Designing a nanobody against a bacterial DNA polymerase subunit beta

The target is a bacterial protein identified as DNA polymerase subunit beta, possibly a single domain of it.

Target sequence: MKKTPPSKPRKVKEATIEYAVRKIKVNSAVVRERIPFDPKKIAAFCKRWKISEFSFFGSVLREDFRPDSDVDVLVSFEPNAGWSLFDLVSMQEELEVMFKRKVDLVEKEAIRNPYRRHAILAGREIIHAIN

The site combines a helical stretch from Ser90 to Met98, the loop residues Pro67 to Asp70 and Lys100 to Lys102, and the helical residues Lys40, Lys41 and Arg48. The binder is a nanobody of 122 residues, numbered sequentially rather than by an antibody scheme.

Starting binder: QVQLQESGGGLVQAGGSLRLSCAVSGSTFNIRAKGWYRQAPGKQREFVASILFTGTLDYRDSVKGRFTISRDNAKNTVYLQMNSLKPEDTAVYYCNAWARGTGGNAEGTDYWGQGTQVTVSS

Computed backbone of the complex, before any changes:
């Protein structure tokens, strides 16, 4: 006989985090004004590296983005892509040339801290996705 | 500082070939990409080809299959082999190198050569 699970906590904390991130989020047109990129080149990069979702997150989406700021990129891979850490470095270097600046490449499925993972996912701007 | 010197331009008939060279000198440690751009009169400078430190190649669609970028790391030289040249390939060709930022500065630096003229006659 199963106990009735407790009702979900109100989404106050999740809504507060989501609200704060969304309040400073800008659309993809603003990101293009801050860093040069070609959506077709992003799509080709994603196809070549079997990336199922490509997103920006972090300061590039906020008003406090500076010319000397890194660009934070979040990726998910197609199932069974099988990339090594060396491959991730190669992806990061290609993006750095494309964006003409340092890039912090983060794999979504490798994020272990659930609060960090939730904050990043709630605030991200998806640029390219399949399925 | 990084210095770039192009050579190998000239006049060639349509269908012909040229090989451009770019000697790269100076403080090259942070260079992560080298490439070629071109500019025709009255037009914006446009990307032609690049080679990344990792060996990854990229080309403008209109030159794929006709142009080949390559490098000789021992000579710090990058090349552009241009085959099946067309009049629309006429431009000044610029060598480019991009260096990753140092310290707390995330923004990298583009370095440019002086350019070499390529003219393709009908």
């Amino acid at each position: 006989m199963k106990k009735t699970p407790p009702s979900k906590p109100r989404k106050v904390k999740e809504a507060t985090i989501e609200y704060a991130v969304r309040k400073i989020k800008v659309n993809s047109a603003v990101v293009r004004e801050r860093i040069p990129f070609d959506p077709k080149k992003i799509a080709a990069f994603c196809k070549r590296w079997k990336i199922s979702e490509f997103s920006f997150f972090g300061s590039v989406l906020r008003e406090d983005f500076r010319p000397d700021s890194d660009v934070d990129v979040l990726v998910s891979f197609e199932p069974n892509a099988g990339w090594s850490l060396f491959d991730l470095v190669s992806m990061q270097e290609e993006l750095e040339v494309m964006f003409k600046r340092k890039v912090d490449l983060v794999e979504k499925e490798a994020i272990r801290n659930p609060y960090r993972r939730h904050a990043i996912l709630a605030g991200r701007e998806i640029i390219h996705a399949i399925n | 500082q990084v210095q770039l010197q192009e050579s190998g331009g000239g006049l060639v008939q349509a269908g012909g070939s040229l090989r451009l060279s770019c000697a790269v000198s100076g403080s090259t440690f942070n260079i992560r990409a080298k490439g070629w751009y071109r500019q025709a009169p009255g037009k914006q400078r446009e990307f032609v080809a690049s080679i990344l430190f990792t060996g990854t190649l990229d080309y403008r669609d209109s030159v794929k299959g006709r142009f080949t970028i390559s490098r000789d790391n021992a000579k710090n030289t990058v090349y552009l082999q241009m085959n099946s040249l067309k009049p629309e390939d006429t431009a000044v060709y610029y060598c480019n190198a991009w260096a990753r930022g140092t310290g707390g500065n995330a923004e990298g630096t583009d370095y440019w050569g002086q350019g070499t003229q390529v003219t393709v006659s009908s």

All structures and outcomes here are computed predictions, untested by experiment. At the start, the binder's CDR1 and CDR2 rest on target Glu94 and Val97, with a salt bridge to target Lys41, while CDR3 reaches target Glu96 and both loops. Every mutation is made in the binder, on the running best.

1. Is the interaction with the target likely to be reinforced by T56Y + A106S + E107R? Yes, likely reinforced, and this variant becomes the running best. In CDR2, Thr56 hydrogen-bonds to target Glu94; the longer Tyr56 leans on Glu94 and reaches target Arg48, hydrogen-bonding there instead. In CDR3, Ser106 keeps alanine's backbone hydrogen bonds with target Asp68 and Lys102 and adds bonds to Asp70 and the Asp68 backbone. Glu107 only grazes the target, whereas Arg107 lies against target Pro67 and Asp68 and bonds to the Pro67 backbone, despite the like charge of target Arg101 nearby. This round alone cannot divide the credit.

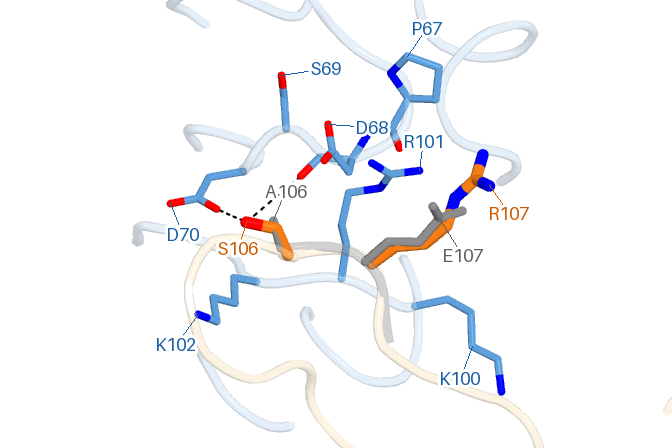
A106S + E107R near target Pro67 to Asp70 and Lys100 to Lys102, with old side chains gray, new ones orange and target residues blue. Dashes in these pictures mark polar contacts in a single prediction; the text counts only contacts that most of the models share.

2. Would S106W damage the interface? Yes, binding likely suffers severely, and the model cannot place the binder with confidence. Ser106 of CDR3 nestles among target Asp68, Asp70 and Lys102. Alanine and serine both fit here, so an indole ring is probably too bulky to let the backbones pair.

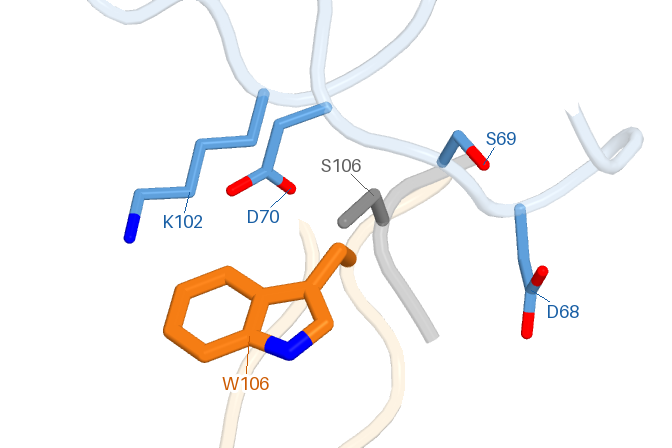
S106W with target Asp68, Ser69, Asp70 and Lys102.

3. Should A33I + Y56Q + R107Y be considered a downgrade from the running best? Yes, a large predicted downgrade, with no reliable binding arrangement. Isoleucine may crowd target Val97, which Ala33 of CDR1 touches. Glutamine removes the CDR2 ring beside target Arg48, and tyrosine replaces the CDR3 arginine bonded to target Pro67. Any of these could be responsible.

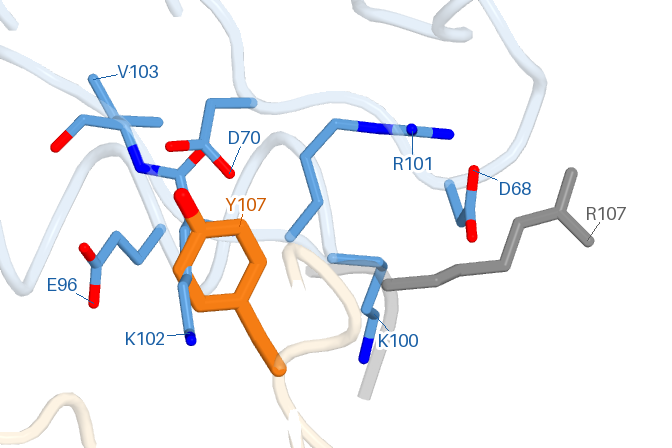
R107Y, overlaid on the earlier design's pose, with target residues including Asp68, Asp70, Arg101 and Lys102.

4. Would you expect Y56T to destabilise the complex? Yes, it is likely destabilised. Restoring threonine in CDR2 recovers the hydrogen bond to target Glu94 but gives up target Arg48, and binder Trp98 loses touch with target Arg101. This reversal isolates one mutation from round 1 and shows that Tyr56 contributes, probably through its longer reach.

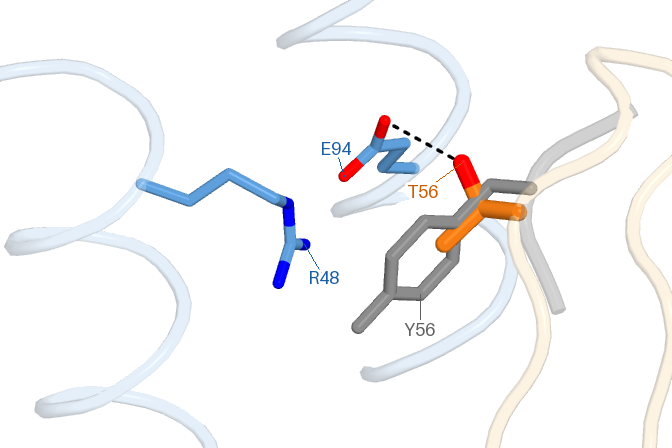
Y56T with target Arg48 and Glu94.

5. Is it correct to say that D58Q + S106D + D110E outperforms the running best? Incorrect; it is predicted to underperform badly, and its placement is uncertain. Gln58 in CDR2 lacks the charge that pairs with target Lys41. In CDR3, Asp106 would bring a negative charge up to target Asp68 and Asp70, and Glu110 lengthens the salt-bridge partner of target Lys100. Repulsion is a plausible cause, but the effects cannot be separated.

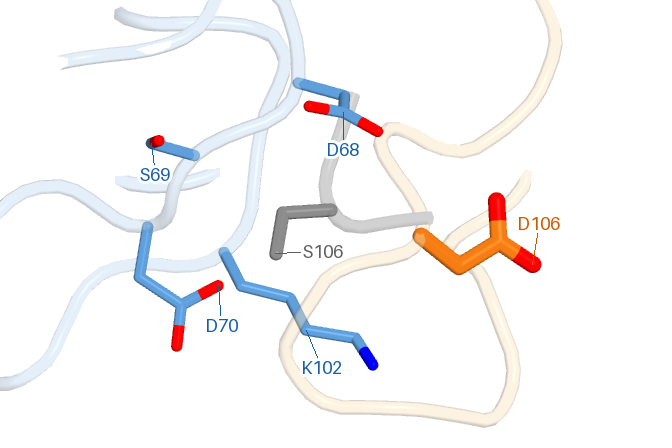
S106D, overlaid on the earlier design's pose, with target Asp68, Ser69, Asp70 and Lys102.

6. Is W98G + G101E + R107Q likely to reinforce the interaction? No, it is likely undermined heavily, leaving no dependable model of the complex. All three positions lie in CDR3. Trp98 covers target Glu96, Val97, Lys100 and Arg101, a surface glycine cannot fill. That loss is a natural suspect, though the variant also replaces a flexible glycine near target Lys102 and the arginine at target Pro67.

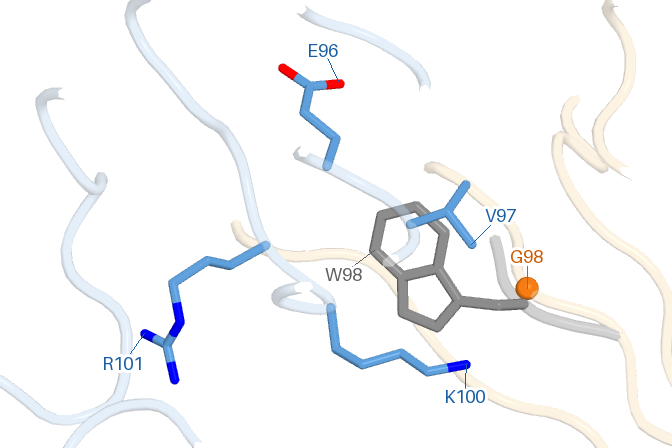
W98G, overlaid on the earlier design's pose, with target Glu96, Val97, Lys100 and Arg101.

7. Can you tell whether G101A damages the interface? Yes, binding likely suffers. Either residue at this CDR3 position only brushes target Lys102, and binder Arg107 even gains contact with target Arg101. The contacts do not explain the decline; perhaps the loop needs glycine's backbone freedom.

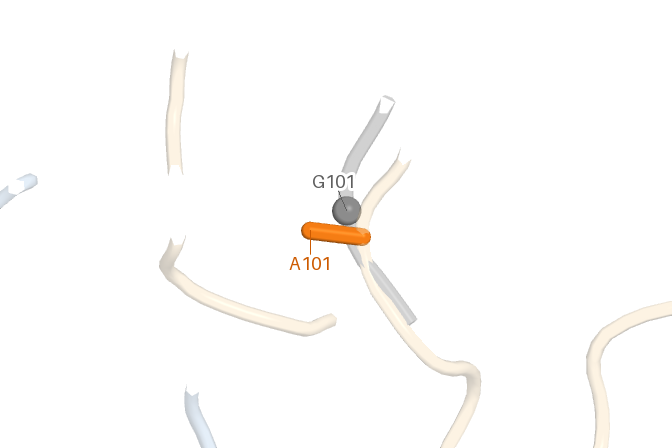
G101A, with no target residue close enough to be drawn.

8. Does W98D + S106N + R107F count as a downgrade? Yes, a steep predicted downgrade, with no trustworthy fit to the target. Within CDR3, aspartate swaps a broad ring for a negative charge near target Glu96, asparagine enlarges the residue beside target Asp70, and phenylalanine has no side-chain donor for the backbone of target Pro67. No single mutation can be blamed.

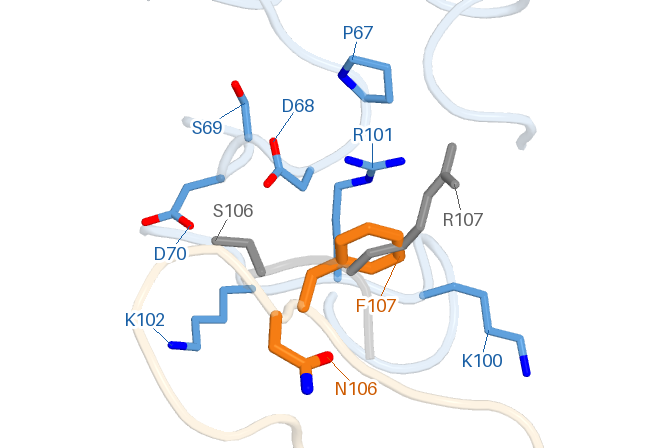
S106N + R107F, overlaid on the earlier design's pose, with target Pro67 to Asp70 and Lys100 to Lys102.

9. Would you expect L52F to destabilise the complex? No, it is likely stabilised, and Phe52 is carried forward. Leu52 in CDR2 touches target Glu94 and Val97, and the larger ring extends to Met98, plausibly covering this hydrophobic patch more fully. Binder Thr54 now hydrogen-bonds to target Glu94, and binder Asp58 sits closer against target Lys41. In exchange, binder Tyr56 loses its Glu94 contact and its hydrogen bond to Arg48, and binder Trp98 parts from target Arg101.

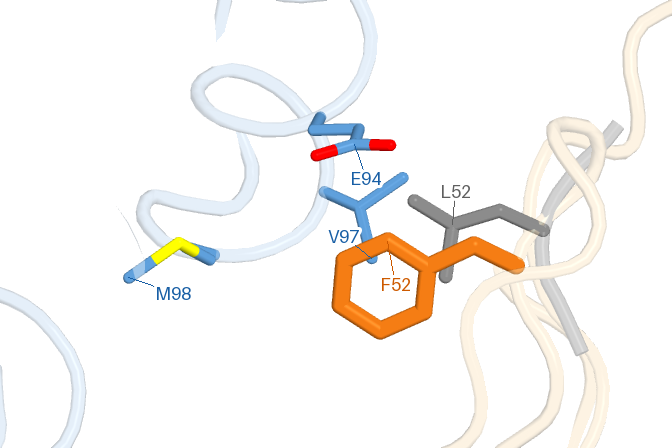
L52F with target Glu94, Val97 and Met98.

10. Is it correct that G103S outperforms the running best? Incorrect; predicted performance is on par, so glycine stays. This CDR3 position loses its backbone hydrogen bond to target Lys102. Binder Arg100 also leaves Lys102, losing contact but escaping a like charge, and binder Arg32 gains a salt bridge to target Glu93. The changes may simply cancel.

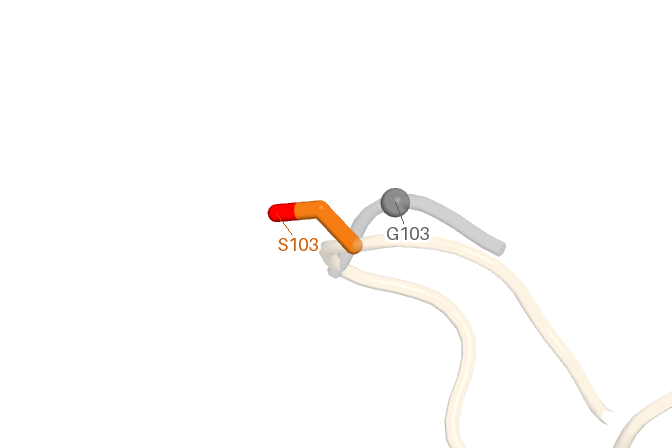
G103S, with no target residue near enough to appear.

11. Is the interaction likely to be reinforced by R32D? No, it is likely undermined severely, and the binder's position becomes doubtful. Arg32 of CDR1 only skims target Val97, so lost packing explains little. More probably, the acidic face formed by target Glu93 and Glu96 repels aspartate.

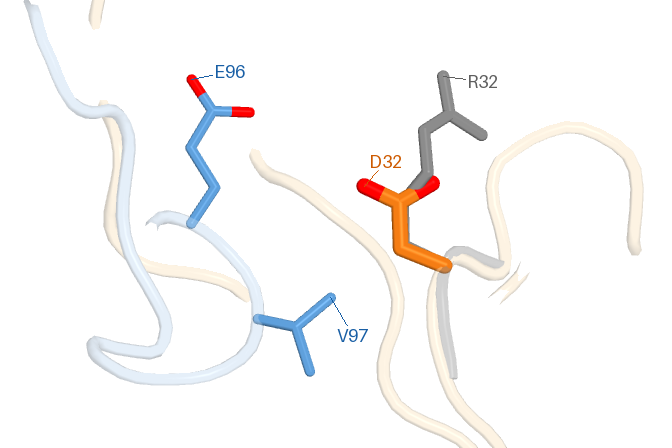
R32D, overlaid on the earlier design's pose, with target Glu96 and Val97.

12. Does F52Y damage the interface? No, binding likely holds, though without a gain, so Phe52 remains. Tyrosine in CDR2 keeps target Glu94 and Val97 but loses Met98, and binder Thr54 rests less closely on Glu94. An aromatic ring seems to matter more than the Met98 contact itself.

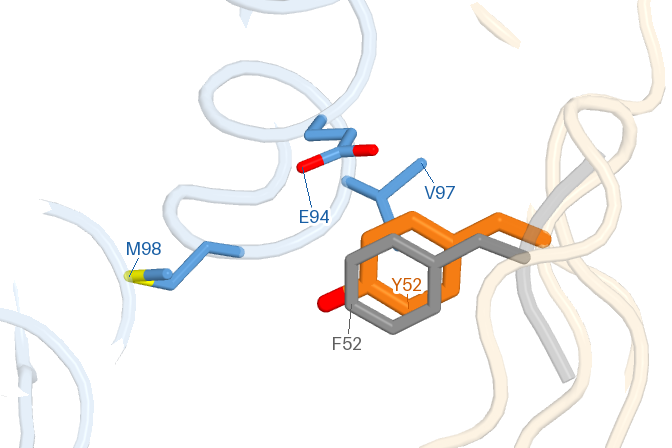
F52Y with target Glu94, Val97 and Met98.

13. Should G108N be considered a downgrade? Yes, a large predicted downgrade, with no convincing docked structure. Gly108 in CDR3 has little contact with target Lys100 in the running best, although their backbones pair in the starting design. A side chain here may crowd the target loop or disfavor the bend that CDR3 needs.

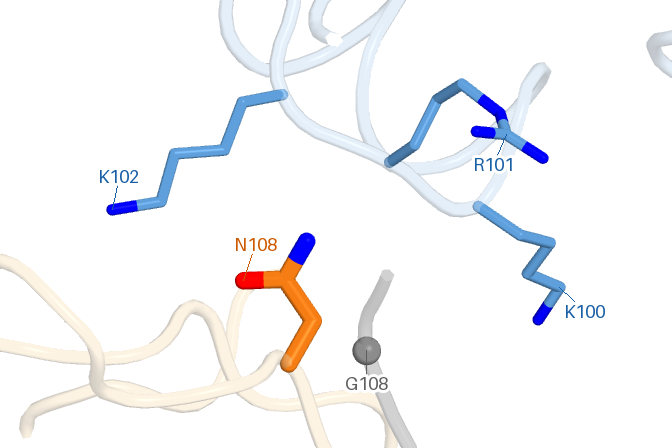
G108N with target Lys100, Arg101 and Lys102.

14. Would you expect Y56Q to destabilise the complex? Yes, it is likely destabilised greatly. Tyr56 lies against target Arg48, whereas glutamine hardly reaches Arg48 or Glu94. Its CDR2 neighbors slip too: Phe52 loses target Met98, and Thr54 loses target Glu94. With round 4, this suggests that the ring helps seat the whole loop.

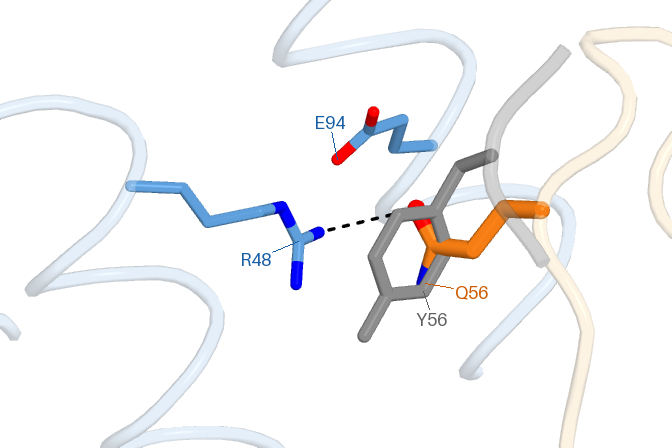
Y56Q with target Arg48 and Glu94.

15. Is it correct to say that F53R outperforms the running best? Correct; it is predicted to do better and becomes the running best. Phe53 in CDR2 scarcely meets target Glu93, while arginine forms a salt bridge with it. Binder Arg32 also settles against Glu93, and binder Trp98 regains target Arg101. As round 11 suggests, positive charge appears to suit this acidic face.

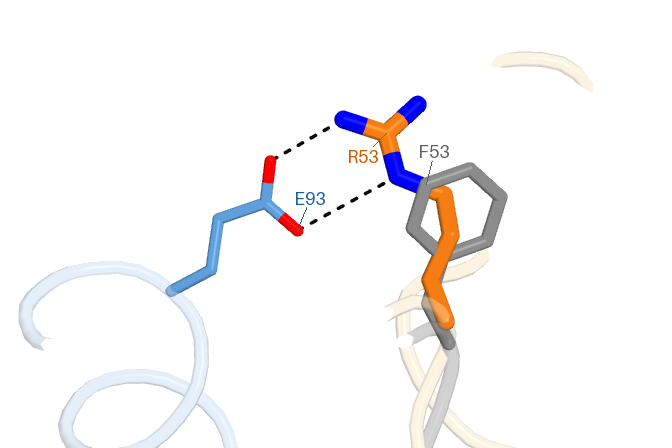
F53R with target Glu93.

16. Is T102I likely to reinforce the interaction? No, it is likely left as is, and Thr102 is retained. Both side chains at this CDR3 position only graze target Lys102, so the added hydrophobic surface probably has nothing to cover. Binder Ser106 loses its packing against Lys102 at no evident cost.

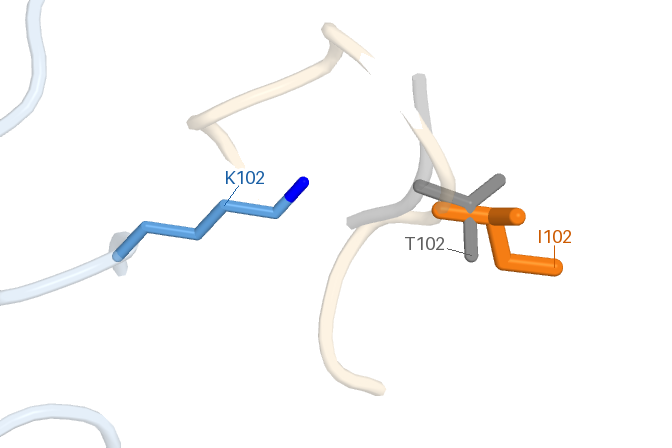
T102I with target Lys102.

17. Would R32W + R53K + Y56I damage the interface? Yes, binding likely suffers greatly. Trp32 in CDR1 spreads from target Glu93 onto Glu96 and Val97, and Lys53 in CDR2 preserves the Glu93 salt bridge. However, Ile56 trades target Arg48 for Glu94, binder Phe52 loses target Met98, and binder Thr54 loses target Ser90 and its hydrogen bond to Glu94. The resemblance to round 14 points toward the missing tyrosine, though removing the charge of Arg32 may also matter.

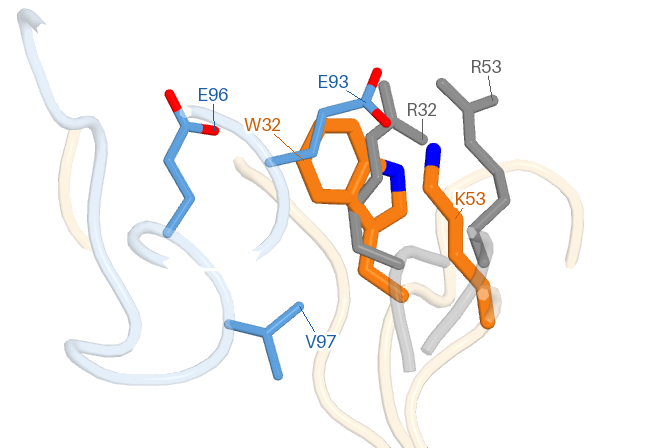
R32W + R53K with target Glu93, Glu96 and Val97.

18. Is T102Q a downgrade from the running best? No, it is predicted to be essentially a lateral move, and it is not kept. Like threonine, glutamine at this CDR3 position stays at the fringe of target Lys102, while binder Trp98 loses contact with target Arg101. The position appears tolerant of both polar and hydrophobic side chains.

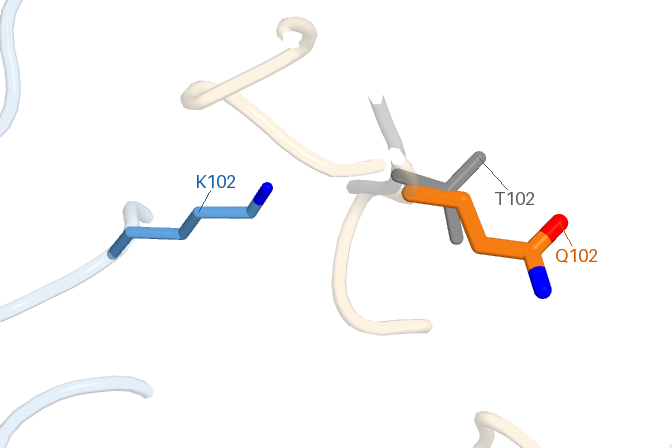
T102Q with target Lys102.

The best design overall is the one from round 15, carrying L52F + F53R + T56Y + A106S + E107R. It is predicted to bind far better than the starting design, and its interface is modelled with confidence.

Final binder: QVQLQESGGGLVQAGGSLRLSCAVSGSTFNIRAKGWYRQAPGKQREFVASIFRTGYLDYRDSVKGRFTISRDNAKNTVYLQMNSLKPEDTAVYYCNAWARGTGGNSRGTDYWGQGTQVTVSS

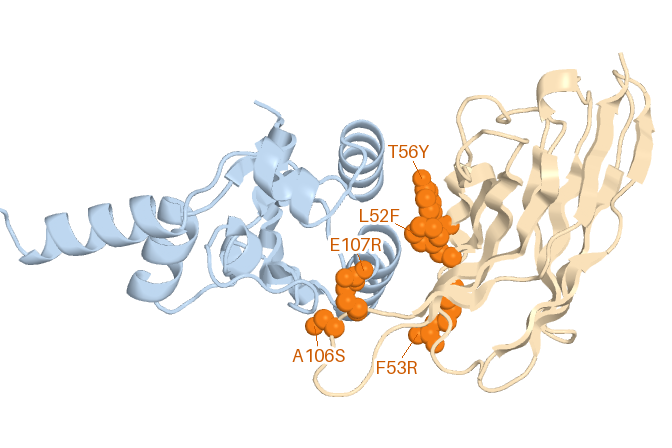
The whole final complex, with the target pale blue, the binder pale orange and side chains that differ from the start shown as orange spheres.

Along the target's helical surface, the predictions favor an aromatic ring at binder position 52 over target Glu94 and Val97, and Tyr56 against target Arg48, with binder Thr54 hydrogen-bonding to Glu94. They also favor positive side chains, Arg32 and Arg53, facing target Glu93. The final model has further salt bridges from binder Asp58, framework Asp61, Arg100 and Asp110 to target Lys41, Lys40, Glu96 and Lys100 respectively, though none is tested alone.

At the target's loops, the predictions favor a small residue at binder position 106, whose backbone pairs with target Asp68 and Lys102, and glycines at binder positions 101 and 108. The final design also has Trp98 spanning target Glu96 to Arg101, Arg107 at target Pro67 and Ala33 on target Val97, but these positions are varied only in combinations. Binder positions 102 and 103 accept the substitutions tried, without predicted gain. The changes to avoid are negative charge at 32, loss of the ring at 56, bulk at 106 and side chains at 101 or 108.